Target: the ACT domain-containing protein from Candidatus Bathyarchaeota archaeon, possibly one domain of a longer chain.

Target sequence: MITAVKRARVTYTPKTEYQKIVAESRITLRTDVAKISIEKTRRSLEKARLISADFPEAFFQVLEGASTLTLITDEGIFDEVRSIFKKEEILGEKRNLAALIVQSPHEIVDTPGCIVAFYNPISRAHINIEETVSCFTETIIVLRMEDAAKAFSILSDLIFRMRKDLH

Starting binder, an 82-residue minibinder: MEGFRPVAEFENKRKRQKYYLLAKKNGKAVAVRSHNGSLTVSLLNPGKSLKEQIAELAKGDLTEEELRELAEIFQEVIDELN

Predicted structure:
């Protein structure tokens, strides 16, 4: 008779932490963004570093890969940024983008699978992700401008639903 | 933005920037910063300070006095919607 009491233990805990992290995340959409990918060399990396000094108030991200640099900039500085690089150094470029920025509580660092919560609904909507950056508690999703409002609404609905589920 | 309607605005002539408060009937609200034709849109969290959220949106472009004035205007409108 005594042994039956111990089998009902539930070991389910991650859902509440997941919901709190998503509910407390802040999302921001920045319009009028552009992207350029450059062959990575010592020279092109030096050039990329100087851009921050020339445009201190602009949105500017440097993604350093194994063989490429990808620069994500405000549209307003894109022509000046592109002019720094020779045509043969440029691997590709794309304009008319937007950046969807997610700032999450510190707990996201230690919560497996939580970052996927932001990517999955965008992917299920068949929205192409042009670039993504995940840095500590921040996630940046670069999209086409035409998809930006839909992506923002999708994540807004997710966050709003998680807030309601918590109270 | 689908279903959001403008309910307040604030102009900073010194920086040539406009800020908008947009709201939906379901309680969602966004703050929008407009500068040189580009927009930055932030989903507002009613559980957090409006002034702090606007400060993050403004990225240091507003003085403390401007932040306080903007936040008071938008908070008054938000309170009326509740």
């Amino acid at each position: 008779m005594i042994t039956a009491v111990k089998r009902a233990r539930v070991t389910y805990t991650p859902k509440t932490e997941y919901q709190k992290i998503v509910a407390e995340s802040r999302i921001t959409l920045r319009t009028d963004v552009a992207k350029i990918s450059i062959e990575k060399t010592r020279r092109s990396l030096e050039k990329a570093r100087l851009i921050s000094a020339d445009f201190p108030e602009a949105f500017f991200q440097v993604l350093e890969g194994a063989s490429t640099l990808t620069l994500i900039t405000d549209e307003g500085i894109f022509d000046e940024v592109r002019s720094i690089f020779k045509k043969e150094e440029i691997l590709g470029e794309k304009r008319n983008l937007a950046a969807l920025i997610v700032q999450s509580p510190h707990e996201i660092v230690d919560t497996p699978g939580c970052i996927v919560a932001f990517y999955n609904p965008i992917s299920r909507a068949h929205i192409n992700i042009e670039e993504t950056v995940s840095c500590f508690t921040e996630t940046i999703i670069v999209l086409r401008m035409e998809d930006a409002a839909k992506a923002f609404s999708i994540l807004s609905d997710l966050i709003f639903r998680m807030r309601k589920d918590l109270h | 933005m689908e279903g959001f309607r403008p309910v307040a605005e604030f102009e900073n002539k010194r920086k040539r920037q406009k800020y908008y408060l947009l709201a939906k009937k379901n309680g969602k609200a966004v703050a929008v910063r407009s500068h040189n034709g580009s927009l930055t849109v932030s989903l507002l969290n009613p559980g957090k300070s409006l002034k702090e959220q606007i400060a993050e949106l403004a990225k240091g472009d507003l003085t403390e006095e401007e932040l306080r004035e903007l936040a008071e205007i938008f908070q008054e409108v938000i309170d009326e919607l509740n």

Every structure, contact and binding outcome below was computed, not measured, so each should be read as a prediction.

## Trial 1: M1V/K28A/L39K/L43A

Four binder positions changed together. In the starting design, M1 lay against the target's F152, and K28 formed a salt bridge with D157 while resting against F160. L39 and L43 sit on a binder strand that pairs with the target's strand: L39 made backbone hydrogen bonds to T31, and L43 paired with I27 while its side chain reached I27, S156 and I159.

Predicted binding to the target under M1V/K28A/L39K/L43A was severely impaired, and the starting design stayed the running best. The model gave no reliable placement for the variant, so its new contacts cannot be read. A likely contributor is the loss of nonpolar bulk at L43, though the four mutations cannot be separated.

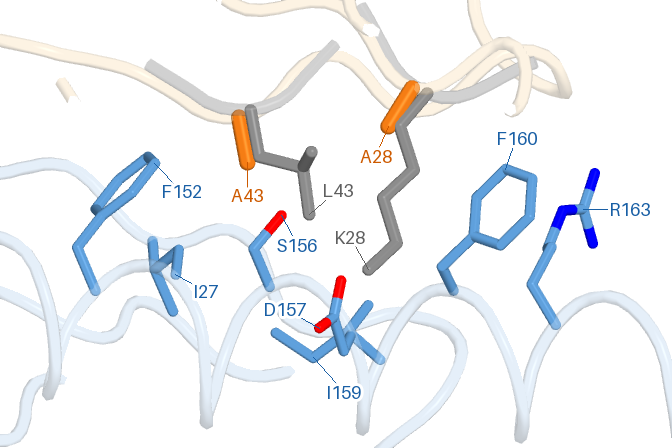
Close-up of L43A and K28A, with the old side chains gray, the new ones orange and the target's residues, including I27, F152, D157 and I159, blue. These views use one predicted model apiece and draw its polar contacts as dashes; the text counts only contacts that most of the models share.

## Trial 2: T40I

T40 lies between L39 and V41 on the same binder strand. Its side chain only grazed the target's T28, L29 and R30.

In the T40I variant, the bond with the target was predicted to be stronger than in the starting design, and I40 was carried forward. I40 now lay firmly against R30, and the binder's R33 no longer sat close to that like-charged residue. The gain probably reflects the extra nonpolar surface that isoleucine offers in place of threonine's hydroxyl.

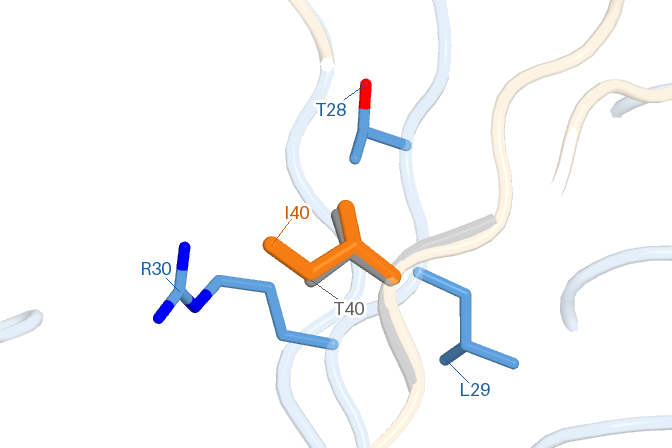
Close-up of T40I beside the target's T28, L29 and R30.

## Trial 3: K28S

K28, on the neighboring binder strand, still held its salt bridge with the target's D157 and its contact with F160. Serine is shorter and uncharged.

The computed annotation for K28S was affinity-enhancing, and S28 joined I40 in the running best. S28 itself made only slight contact with F160. However, the binder's K24 took up a salt bridge with D157, and M1 gained contact with A149. The charge pairing with D157 was therefore handed over rather than lost, which may be why K28 could be spared.

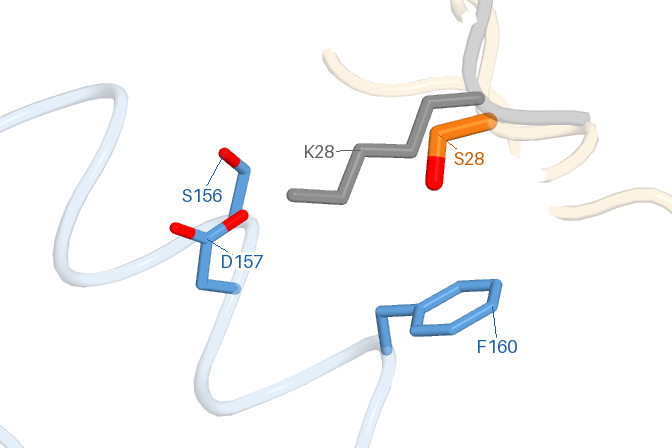
Close-up of K28S beside the target's S156, D157 and F160.

## Trial 4: S42Q

S42, on the pairing strand between V41 and L43, made a hydrogen bond to the target's R26. Glutamine keeps the position polar but reaches further.

The binder with S42Q was predicted to be a comparable hit to the running best, so S42 was retained. Q42 gave up the hydrogen bond for light touches on R26, I27, T28 and F152. The broader but weaker contact may roughly have offset the loss.

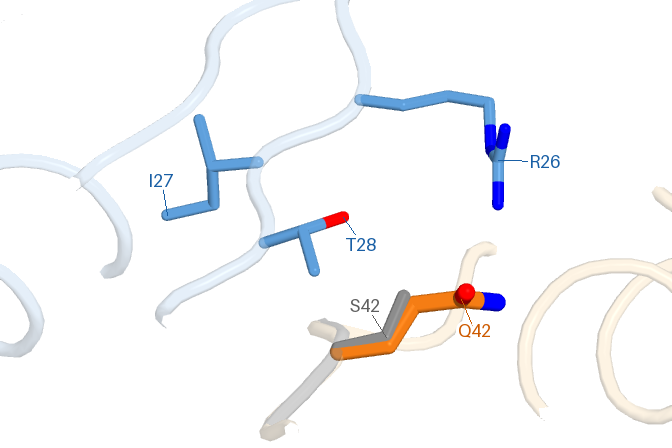
Close-up of S42Q beside the target's R26, I27 and T28.

## Trial 5: M1D/E2D/L39D/E56Q

M1 lay against the target's A149 and F152, and E2 came near S153. L39 held its backbone hydrogen bonds to T31. On the binder's helix, E56 rested against R26 and formed a salt bridge with it.

Predicted binding under M1D/E2D/L39D/E56Q was severely impaired, and none of the four was kept. Again there was no trustworthy placement from which to read contacts. D1 would put a charge where a nonpolar side chain had met F152, and that may have contributed; the bundle does not show how much.

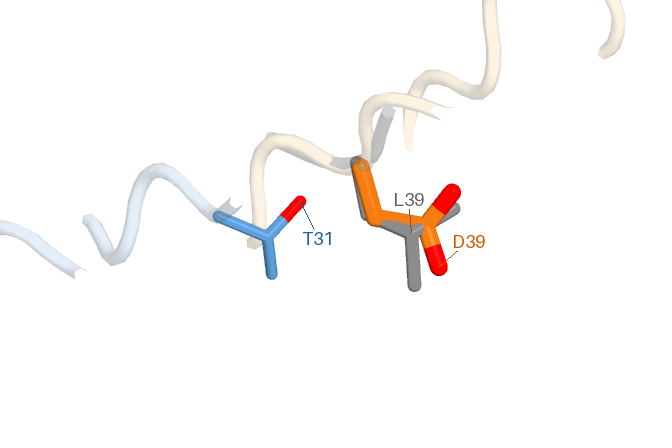
Close-up of L39D laid onto the earlier design's pose, beside the target's T31.

## Trial 6: F4L/N26D/L43Y/E56S

F4 came near the target's S156, and N26 rested against F160. L43 filled its place among I27, S156 and I159, and E56 held its salt bridge with R26.

In the F4L/N26D/L43Y/E56S variant, the bond with the target was predicted to be far weaker than in the running best, which stood unchanged. The model could not place this binder with confidence either. Tyrosine is bulkier than leucine and carries a hydroxyl, so it may have suited the nonpolar site at position 43 poorly, but three other mutations came with it.

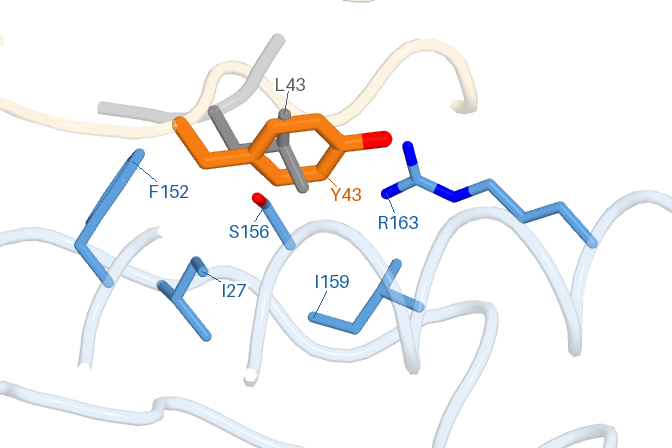
Close-up of L43Y laid onto the earlier design's pose, beside target residues including I27, F152, S156 and I159.

## Trial 7: V30A/S42Q/N45D/K48R

V30 lay against the target's F152, S42 was hydrogen-bonded to R26, and N45 rested against R163. K48, in a loop, just reached E24.

The computed annotation for V30A/S42Q/N45D/K48R was affinity-enhancing, and all four were carried forward. A30 still met F152, and Q42 lightly touched I27, T28 and F152. D45 kept its contact with R163 and added a salt bridge. Less favorably, R48 sat near the like-charged R26, and E56 lost its side-chain packing there. Elsewhere, F4 gained contact with F152 and S156, and K24 formed a hydrogen bond to S153. The new pairing of opposite charges at D45 is a plausible source of the gain, but the bundle does not isolate it.

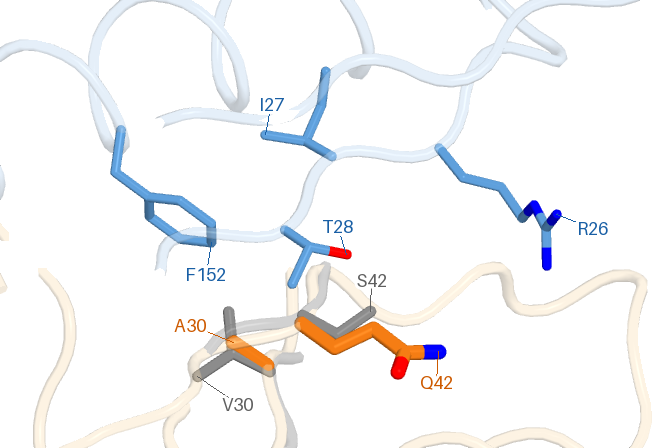
Close-up of S42Q and V30A beside the target's R26, I27, T28 and F152.

## Trial 8: L43I

This mutation tested L43 alone. In the running best, L43 paired with the target's I27 through its backbone and packed against I27, F152, S156 and I159.

The binder with L43I was predicted to be a much weaker hit than the running best, so L43 stayed. I43 kept the backbone pairing and its contact with F152 and S156, but lost side-chain contact with I27 and I159. K24 also lost its hydrogen bond to S153, and the binder's D61 came close to the like-charged E57. Isoleucine is as nonpolar as leucine, so the difference probably lies in the shape of the side chain.

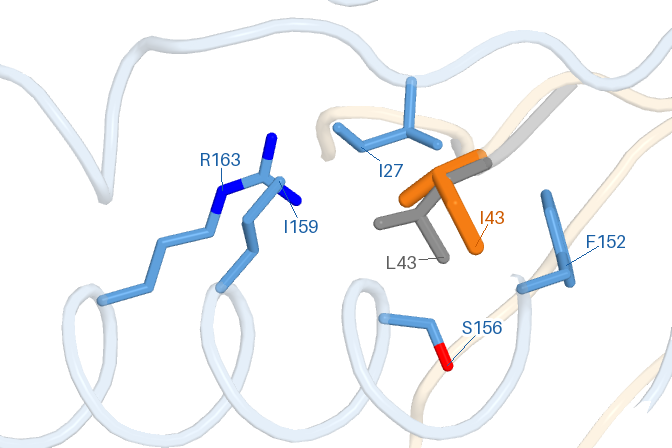
Close-up of L43I beside target residues including I27, F152, S156 and I159.

## Trial 9: E56D

E56 formed a salt bridge with the target's R26. Aspartate carries the same charge on a shorter side chain.

Predicted binding under E56D was preserved, and E56 was retained. D56 made the same salt bridge, so keeping the negative charge was apparently enough here.

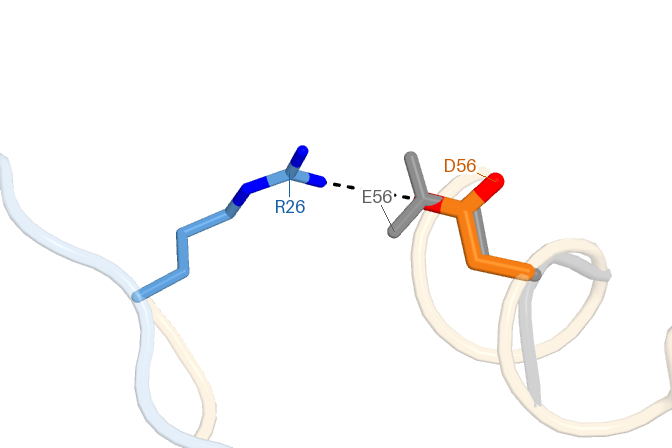
Close-up of E56D beside the target's R26.

## Trial 10: Q42S

This mutation returned position 42 to serine within the improved background. Q42 had only light contact with the target's I27, T28 and F152.

In the Q42S variant, the bond with the target was predicted to be about as strong as in the running best, which kept Q42. S42 gained a hydrogen bond to T28, while the neighboring V41 lost contact with L29. These changes may have balanced out.

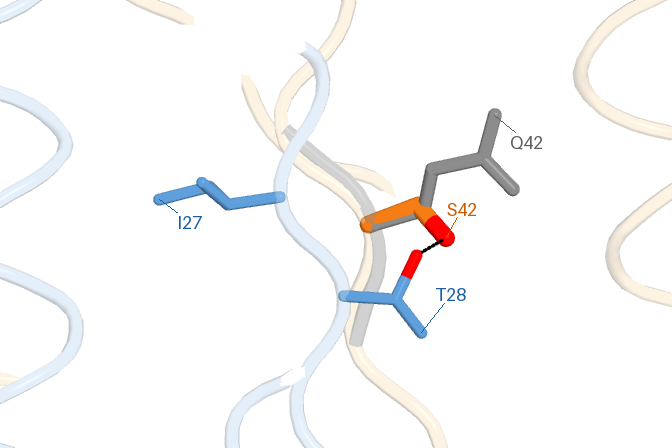
Close-up of Q42S beside the target's I27 and T28.

## Trial 11: K24Y

K24, on a binder strand, made a hydrogen bond to the target's S153 and a salt bridge with D157. Tyrosine removes the positive charge and adds an aromatic ring.

The computed annotation for K24Y was affinity-neutral, and K24 was retained. Y24 lay against S153 and D157 and made a hydrogen bond to D157. F4 gained contact with S153, and N26 a hydrogen bond to D157. These new contacts plausibly made up for the lost salt bridge.

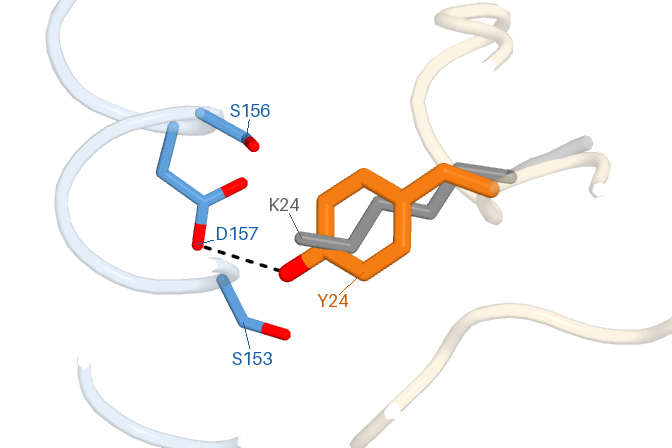
Close-up of K24Y beside the target's S153, S156 and D157.

## Trial 12: K24S

The same lysine was next replaced by a small, uncharged serine, putting both of its polar contacts at stake.

The binder with K24S was predicted to be a comparable hit to the running best, and K24 again stayed. S24 had no lasting contact with the target, and the binder's L44 lost its backbone hydrogen bond to R163. The contacts alone would suggest a loss, and they do not explain why none was predicted.

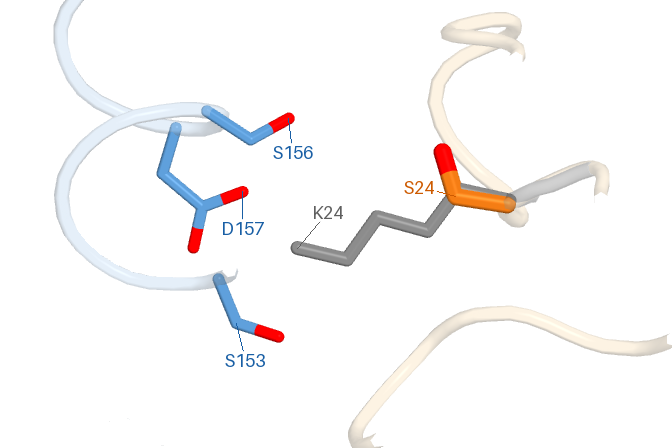
Close-up of K24S beside the target's S153, S156 and D157.

## Trial 13: F4R/L39G/L43Q/D45E

F4 packed against the target's F152 and S156, L39 held its backbone bonds to T31, and L43 filled its nonpolar site. D45 met R163 through both packing and a salt bridge.

Predicted binding under F4R/L39G/L43Q/D45E was severely impaired, and the running best was unchanged. No dependable placement emerged. Polar Q43 probably fits poorly among I27, F152 and I159, though its share of the loss is unknown.

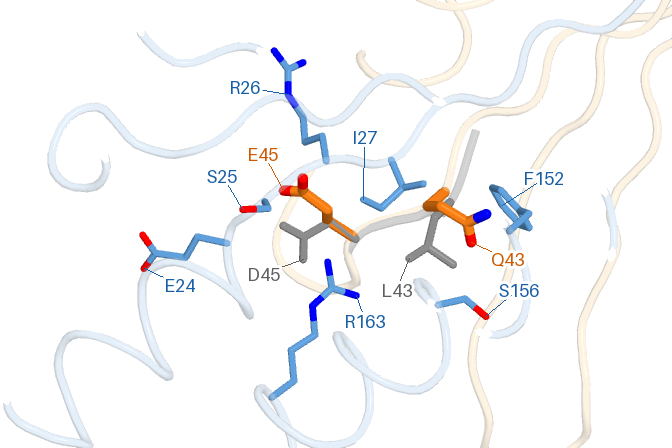
Close-up of L43Q and D45E laid onto the earlier design's pose, beside target residues including I27, F152, S156 and R163.

## Trial 14: L39I

Here L39 changed alone, to another nonpolar residue of the same size. Its known contacts were the backbone hydrogen bonds to the target's T31.

In the L39I variant, the bond with the target was predicted to be weaker than in the running best, so L39 stayed. I39 kept those backbone bonds and even added side-chain contact with T31. The listed contacts do not explain the loss.

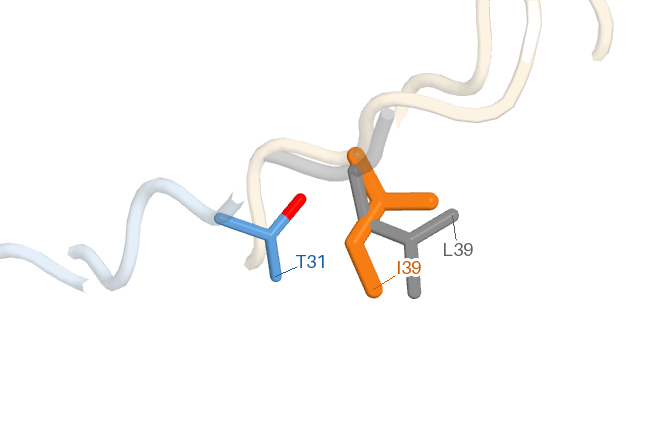
Close-up of L39I beside the target's T31.

## Trial 15: Y20F

Y20 sits on a binder strand without steady contact with the target. Phenylalanine keeps the ring and drops the hydroxyl.

The computed annotation for Y20F was affinity-neutral, and Y20 was retained. F20 made no steady contact either, which fits a position away from the interface.

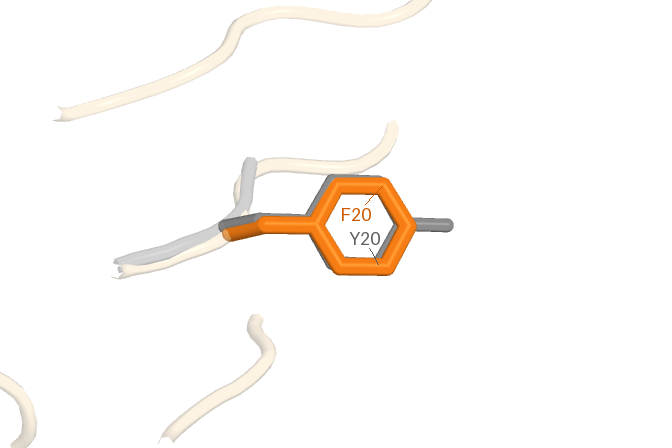
Close-up of Y20F, with no target residue near enough to be drawn.

## The best design

The best design was the one from trial 7, carrying T40I/K28S/V30A/S42Q/N45D/K48R. It was predicted to bind far better than the starting design, with a confidently modeled interface.

Final binder sequence: MEGFRPVAEFENKRKRQKYYLLAKKNGSAAAVRSHNGSLIVQLLDPGRSLKEQIAELAKGDLTEEELRELAEIFQEVIDELN

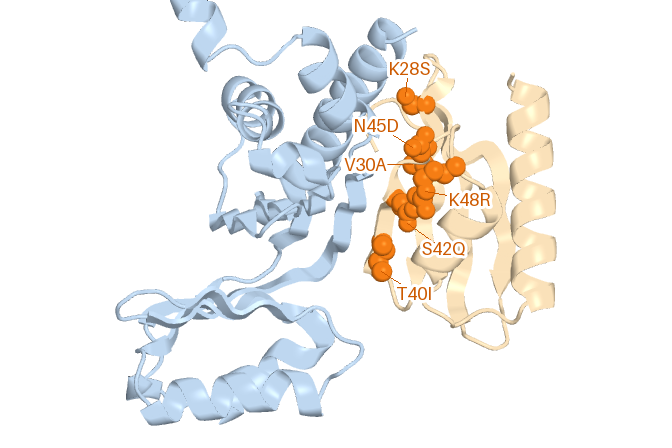
The whole final complex, with the target pale blue, the binder pale orange and the side chains that differ from the start shown as orange spheres.

## What this target wants from a binder

The predictions favor a binder strand paired with the target's R26–D32 strand, with nonpolar side chains reaching the helical residues around F152. L43 is the clearest anchor: isoleucine alone was costly there, and alanine, tyrosine and glutamine appeared only in bundles that failed. Leucine is also favored at position 39, where isoleucine alone was worse. Lysine, aspartate and glycine there were tried only in failed bundles.

At position 40, nonpolar isoleucine is favored over threonine beside R30. Serine is favored over lysine at position 28, at least when K24 can reach D157. Position 24 itself is tolerant, since lysine, tyrosine and serine came out alike, and position 42 accepts serine or glutamine.

Negative charge suits the arginines. Either acid served at position 56 opposite R26, and D45 opposite R163 arrived with an improving bundle, though its own effect is unproven. M1 and F4 offer nonpolar contact to F152; replacements there failed only alongside other mutations, so keeping them is prudent rather than proven. Above all, the predictions advise against disturbing L43 or L39, even with a close relative of leucine.